Mutating a minibinder against mouse CLEC5A

The target is the C-type lectin domain of mouse C-type lectin domain family 5 member A (CLEC5A).

Target sequence: HQGKCFFFSFSESPWKDSMDYCATQGSTLAIVNTPEKLKYLQDIAGIENYFIGLVRQPGEKKWRWINNSVFNGNVTNQDQNFDCVTIGLTKTYDAASCEVSYRWICE

Starting binder: LLHRFEQASRRLYERDPQRALEIAARHTSNPNKREGMEVAVEPGGEPAREAFLRQARHAFLELPPEGRRAFFEDVARAQ

In silico complex, binder last:
């Protein structure tokens, strides 16, 4: 909010393309590491799903933010091929396929 | 197949949004996506044919190929 701008895309892209877009703007996918930030972004997101900067390596269970810090919270809807995360209507971090196109949030 | 799925889903939603929701929920294992679809078809939510169709597309694309075909066939039968 104050002192930090978030960009909510209106188009959809796979995760890597979303991260690359943020990089072209001098930003990164959002690091949503606090409940307050999660609530703020989800209130704006509405019923749409947005990629954020939380991923895991294929075959690993641990989720890491793109700044390399470990995420110790819960990620819902995990499947063997879901290595990226979206946020949306629910107050959860949702595992998603990195290859499916979603909207995204830069910060 | 995605293009045909989207056309069939749009036609079904325009004729019977509750039926479209019932079929999509059957093929959507993610409870968060099901809730998003439900909000999109309920009174008082934003009129959201396009929002429903985006949620259905996401669910469709996250299925394996045989699941995508099954979802399409159910929608096509109902449209």
């Amino acid at each position: 909010h104050q002192g930090k701008c978030f960009f909510f895309s209106f188009s959809e892209s796979p995760w890597k393309d979303s991260m690359d877009y943020c990089a072209t703007q001098g930003s990164t996918l959002a690091i949503v590491n606090t409940p307050e930030k999660l609530k703020y972004l989800q209130d704006i997101a509405g019923i749409e799903n947005y990629f954020i900067g939380l991923v895991r390596q294929p075959g690993e269970k641990k989720w890491r933010w793109i700044n390399n810090s470990v995420f110790n919270g819960n990620v819902t809807n995990q499947d063997q091929n879901f290595d990226c995360v979206t946020i949306g209507l629910t107050k959860t971090y949702d595992a998603a396929s990195c290859e499916v196109s979603y909207r995204w949030i830069c910060e | 197949l995605l293009h045909r799925f989207e056309q069939a889903s749009r036609r079904l939603y325009e004729r019977d949004p509750q039926r479209a929701l019932e079929i999509a929920a059957r093929h959507t294992s993610n409870p968060n996506k099901r809730e998003g679809m439900e909000v999109a078809v309920e009174p008082g939510g934003e009129p959201a044919r396009e929002a429903f169709l985006r949620q259905a597309r996401h669910a469709f694309l996250e299925l394996p190929p045989e699941g995508r075909r099954a979802f399409f066939e159910d929608v096509a039968r109902a449209q």

All structures and binding changes here come from a model's prediction of each variant's interface, not from measurement.

1. With N32L+R54H in the binder, the modelled interface deteriorates. In the starting design, our first template, N32 on helix 3 hydrogen-bonds to target T76, T90, T92 and D94, while R54 on helix 4 forms a salt bridge with target E48. The mutant cannot be placed reliably, but leucine's side chain cannot hydrogen-bond and histidine is mostly neutral, so either mutation could be responsible.

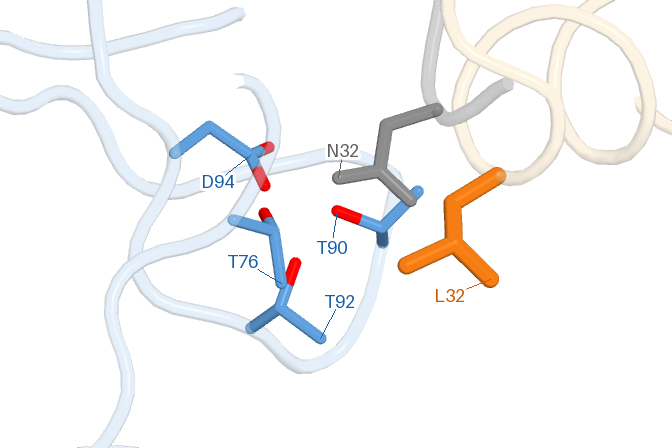
N32L beside target T76, T90, T92 and D94, with the old side chain gray, the new one orange and target residues blue. The close-ups each come from a single predicted structure, whose polar contacts are dashed; the discussion ignores those that don't recur across predictions.

2. E62L makes the modelled interface deteriorate. E62, on helix 4, rests against target F82 and hydrogen-bonds to target Y102 and the backbone of target S97. No dependable pose emerges for the mutant, but losing the carboxylate that accepts those bonds is a likely cause.

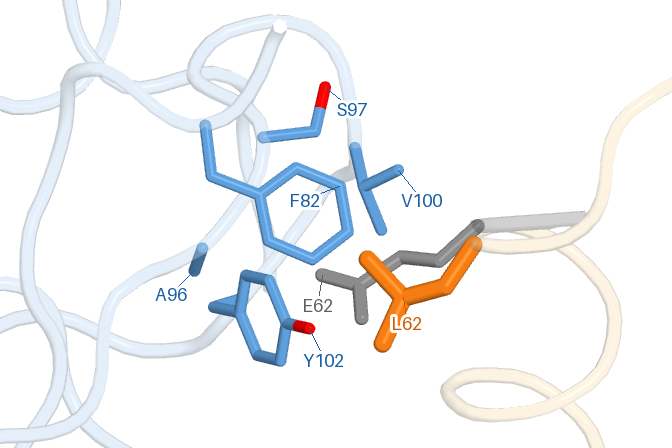
E62L laid onto the template's pose, near target F82, S97 and Y102.

3. The modelled interface also deteriorates with E62I, again leaving the binder's placement uncertain. Isoleucine branches differently from leucine but is just as unable to bond with target S97 and Y102, suggesting that hydrophobic contact alone is not enough here.

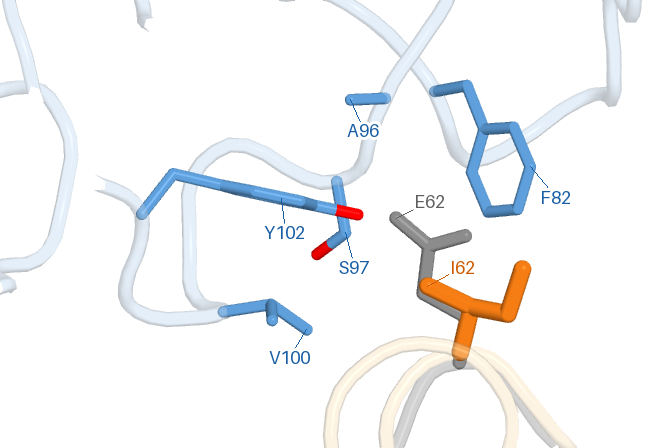
E62I laid onto the template's pose, near target F82, S97 and Y102.

4. With E35L+L61A, the modelled interface improves, and this becomes the template. Position 35 on helix 3 still lies against target L89, but now offers that greasy side chain a hydrocarbon partner instead of a charge. On helix 4, the smaller A61 keeps the contact with target V100. Binder N32 loses its bond to target T92. The leucine pairing is a plausible source of the gain, though neither mutation is tested alone.

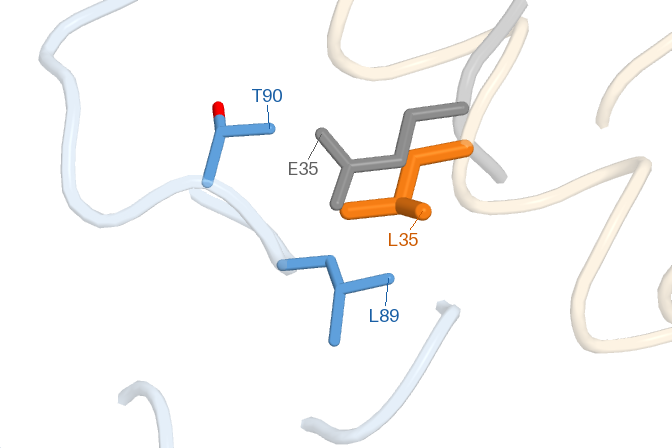
E35L beside target L89 and T90.

5. N30S+L35S causes the modelled interface to deteriorate sharply. In the template, loop residue N30 leans on target N77, and L35 on target L89. The mutant's contacts are uncertain, but serine is shorter than either and a poor partner for leucine, so both contacts may suffer.

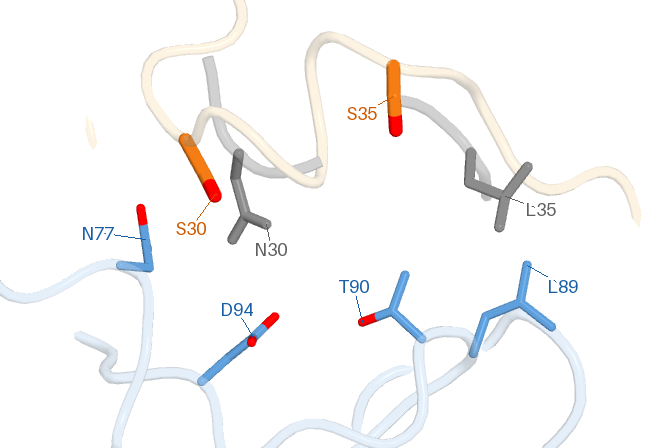
N30S+L35S laid onto the template's pose, with target N77, L89, T90 and D94.

6. For K33I+L35V, the modelled interface deteriorates. K33 on helix 3 hydrogen-bonds to target Y102, whereas I33 only grazes that residue and target N49. V35 keeps target L89 and adds target T90, and binder S29 gains a bond to target N77, but binder E62 loses its hold on target S97. The lost bonds may outweigh the new contacts.

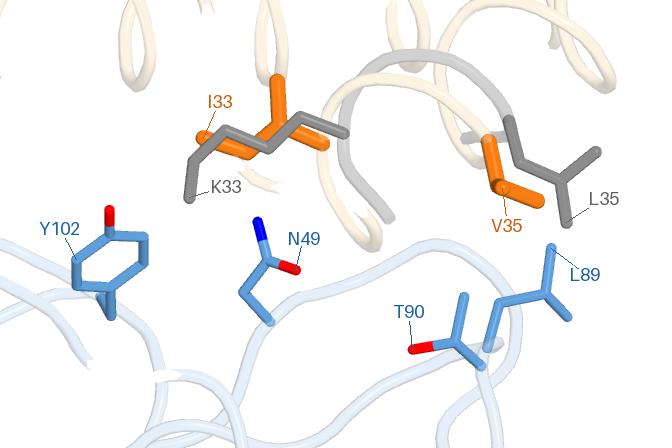
K33I+L35V with target N49, L89, T90 and Y102.

7. N32Y makes the modelled interface deteriorate. Asparagine's hydrogen bond to target T90 gives way to a ring lying against target T76, T90 and T92. This threonine-rich patch seems to prefer a compact polar partner to aromatic bulk.

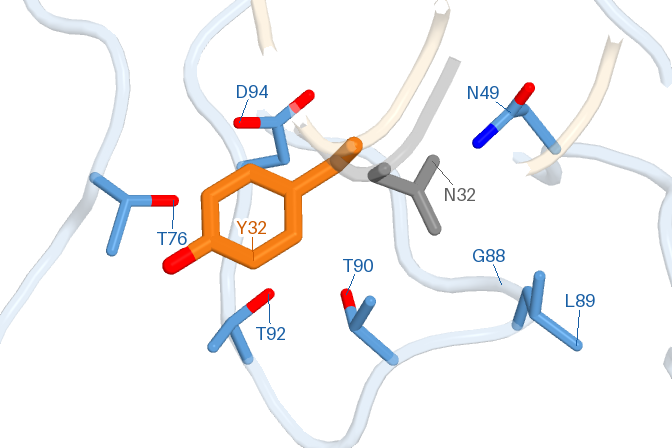
N32Y among target T76, T90, T92 and D94.

8. The modelled interface deteriorates badly with N30G+R54M, and no trustworthy pose remains. Glycine removes the side chain next to target N77 and may loosen the loop. Methionine avoids arginine's like-charge approach to target R103, but cannot keep the salt bridge to target E48. The two effects cannot be separated.

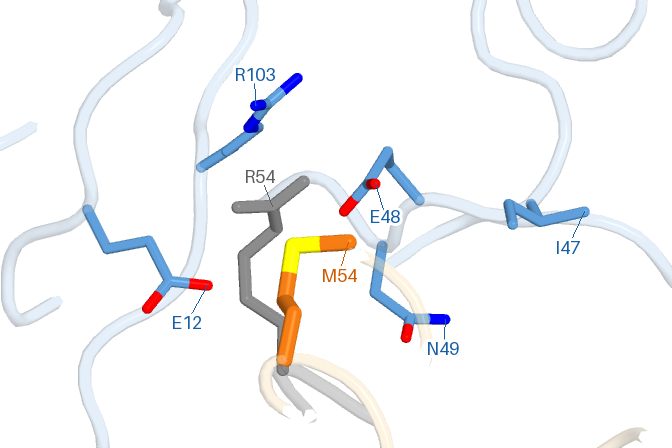
R54M laid onto the template's pose, near target E12, E48 and R103.

9. K33M+E62K brings a large deterioration in the modelled interface. Both original residues hydrogen-bond to target Y102, and E62 also nestles among target F82, A96, S97 and V100. The new arrangement is unresolved, but removing the donor at 33 and reversing the charge at 62 probably disrupts this network.

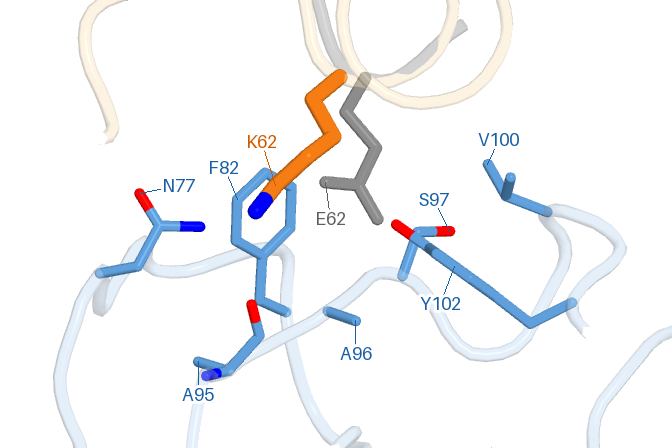
E62K laid onto the template's pose, near target F82, S97, V100 and Y102.

10. With G36A, the modelled interface improves, and the mutation is carried forward. G36 on helix 3 only brushes target L89, while alanine's methyl group settles against target I47. The added nonpolar contact probably helps, as may alanine's greater preference for a helix.

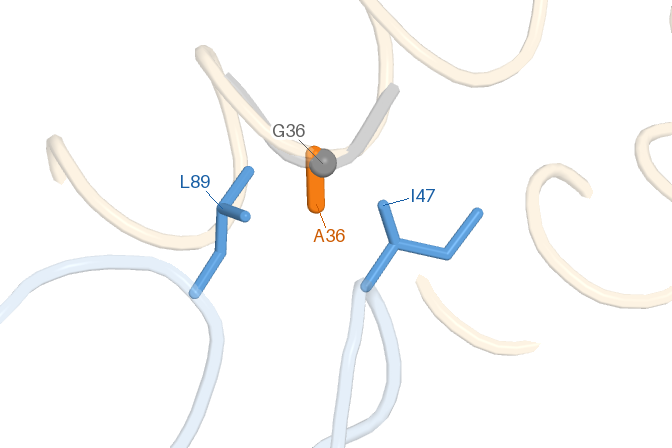
G36A with target I47 and L89.

11. P43L+G45D improves the modelled interface greatly and gives the new template. Neither original residue touches the target consistently. Afterwards, L43 on helix 3 just skims target I47, and D45 in the following loop still has no stable partner. Elsewhere, binder N30 gains a hydrogen bond to target D94, while binder K33 loses its packing against target Y102 but keeps its bond. These contacts hardly explain so large a gain; replacing proline and glycine may instead steady the binder's backbone.

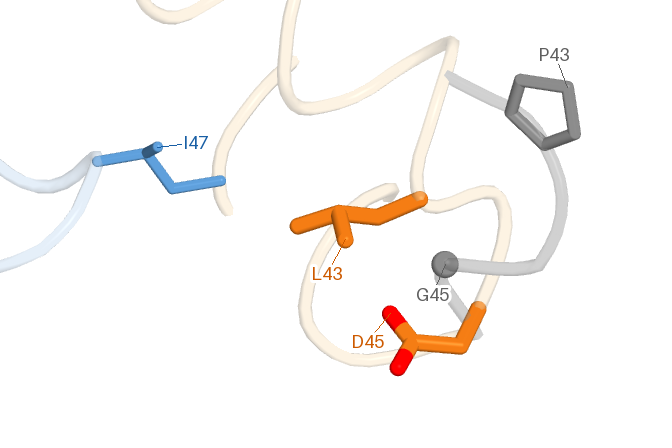
P43L+G45D near target I47, with the old binder laid onto the new pose.

12. With A40F+A61I, the modelled interface deteriorates steeply. A40 on helix 3 makes marginal contact with target I47, and A61 sits against target V100. Both mutations add bulk, so crowding is possible, but there is no reliable pose to confirm it.

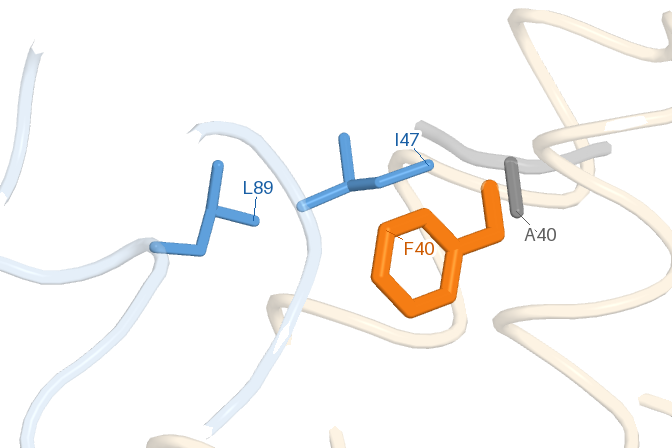
A40F beside target I47 and L89.

13. The modelled interface deteriorates markedly for V39Y+Q55M. On helix 3, Y39 keeps valine's contact with target I47 and also reaches target L89. On helix 4, Q55 hydrogen-bonds to target N49 and the backbone of target I47, which M55 scarcely reaches. Binder N32 gains bonds, but binder K33, L35 and A36 lose their interactions with target Y102, L89 and I47, respectively. The ring may displace its neighbours, and the missing amide may add to the cost.

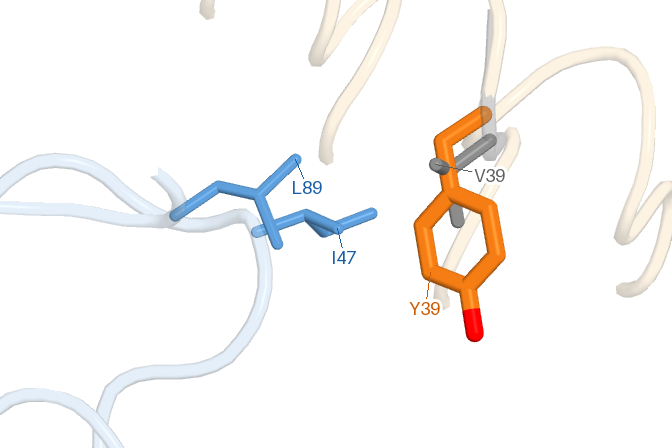
V39Y beside target I47 and L89.

14. H58R makes the modelled interface deteriorate severely. H58 on helix 4 hydrogen-bonds to target E12 and the backbone of target S101, and lies against target Y102. Arginine keeps the latter two interactions and forms salt bridges with target E12 and E48, which looks favorable. However, binder N30 loses its bond to target D94, and binder E62 its packing against target Y102. The longer side chain may shift the overall fit.

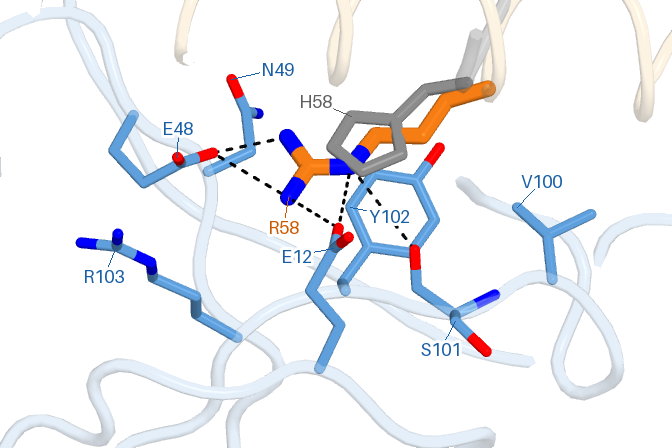
H58R among target E12, E48, S101 and Y102.

15. With N30H, the modelled interface deteriorates. Histidine touches target N77 and D94 but lacks asparagine's hydrogen bond to the latter. Binder N32 picks up a bond to that aspartate, apparently without making up the difference.

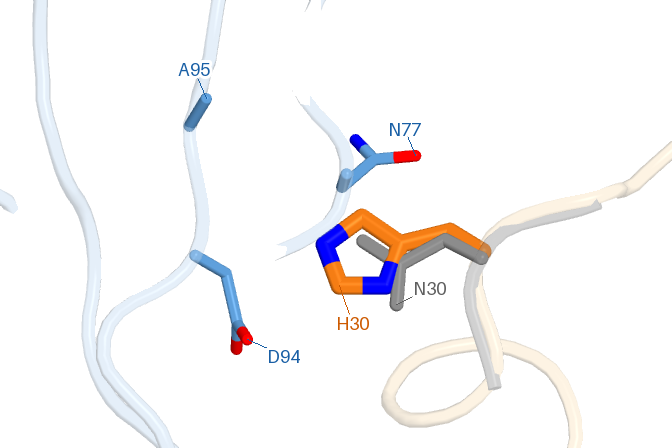
N30H beside target N77, D94 and A95.

16. R54N+Q55V leads the modelled interface to deteriorate greatly. N54 replaces the salt bridge to target E48 with a hydrogen bond and no longer rests on target E12. V55 loses glutamine's bonds to target I47 and N49, and binder A36 also parts from target I47. Shortening both side chains probably weakens this polar anchor, though their shares are unknown.

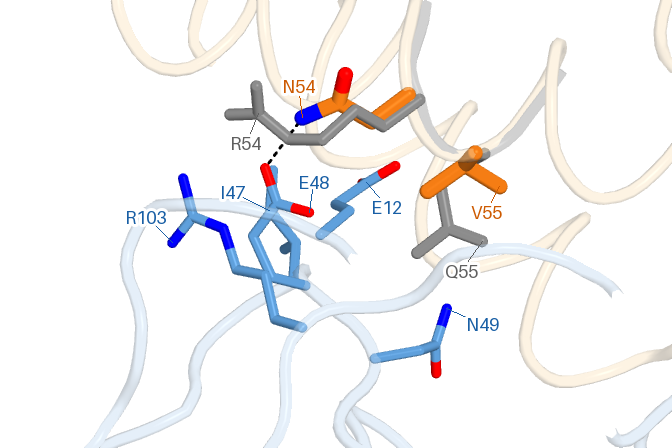
R54N+Q55V with target E12, I47, E48, N49 and R103.

The best design is mutant 11, which carries E35L+G36A+P43L+G45D+L61A. Its interface is confidently modelled and greatly improved over the start.

Final binder: LLHRFEQASRRLYERDPQRALEIAARHTSNPNKRLAMEVAVELGDEPAREAFLRQARHAFAELPPEGRRAFFEDVARAQ

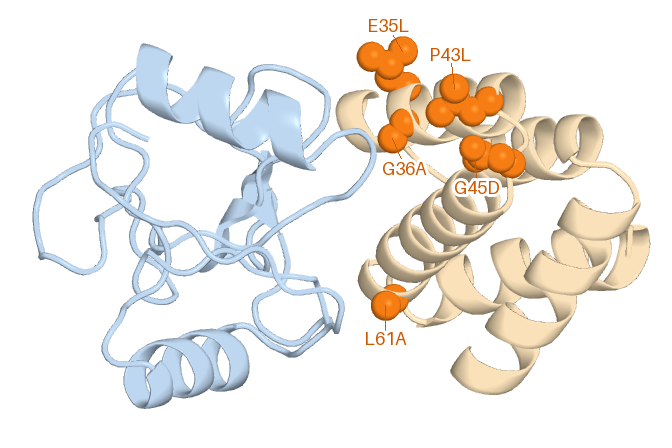
The final complex, with the target pale blue, the binder pale orange and side chains that differ from the start as orange spheres.

For this target, the predictions favor modest nonpolar side chains facing its I47 and L89, supplied by binder L35, A36, V39 and A51. Alanine at 61 suffices against target V100. Binder L43 and D45 are favored as a pair, despite little direct contact.

They also favor well-fitted polar partners: binder N30 for target D94, N32 for target T90, and Q55 for target N49 and the I47 backbone. Binder R54 and R57 pair with target E48 and E12, while binder K33, H58 and E62 gather around target Y102. Single mutations support keeping N30, N32, H58 and E62. The case for K33, R54 and Q55 rests on double mutants, and that for A51 and R57 on contacts alone.

The predictions disfavor trading these polar groups for hydrophobic ones, or putting arginine at 58 despite its extra salt bridges. Less certainly, they also argue against aromatic bulk at binder positions 39 and 40.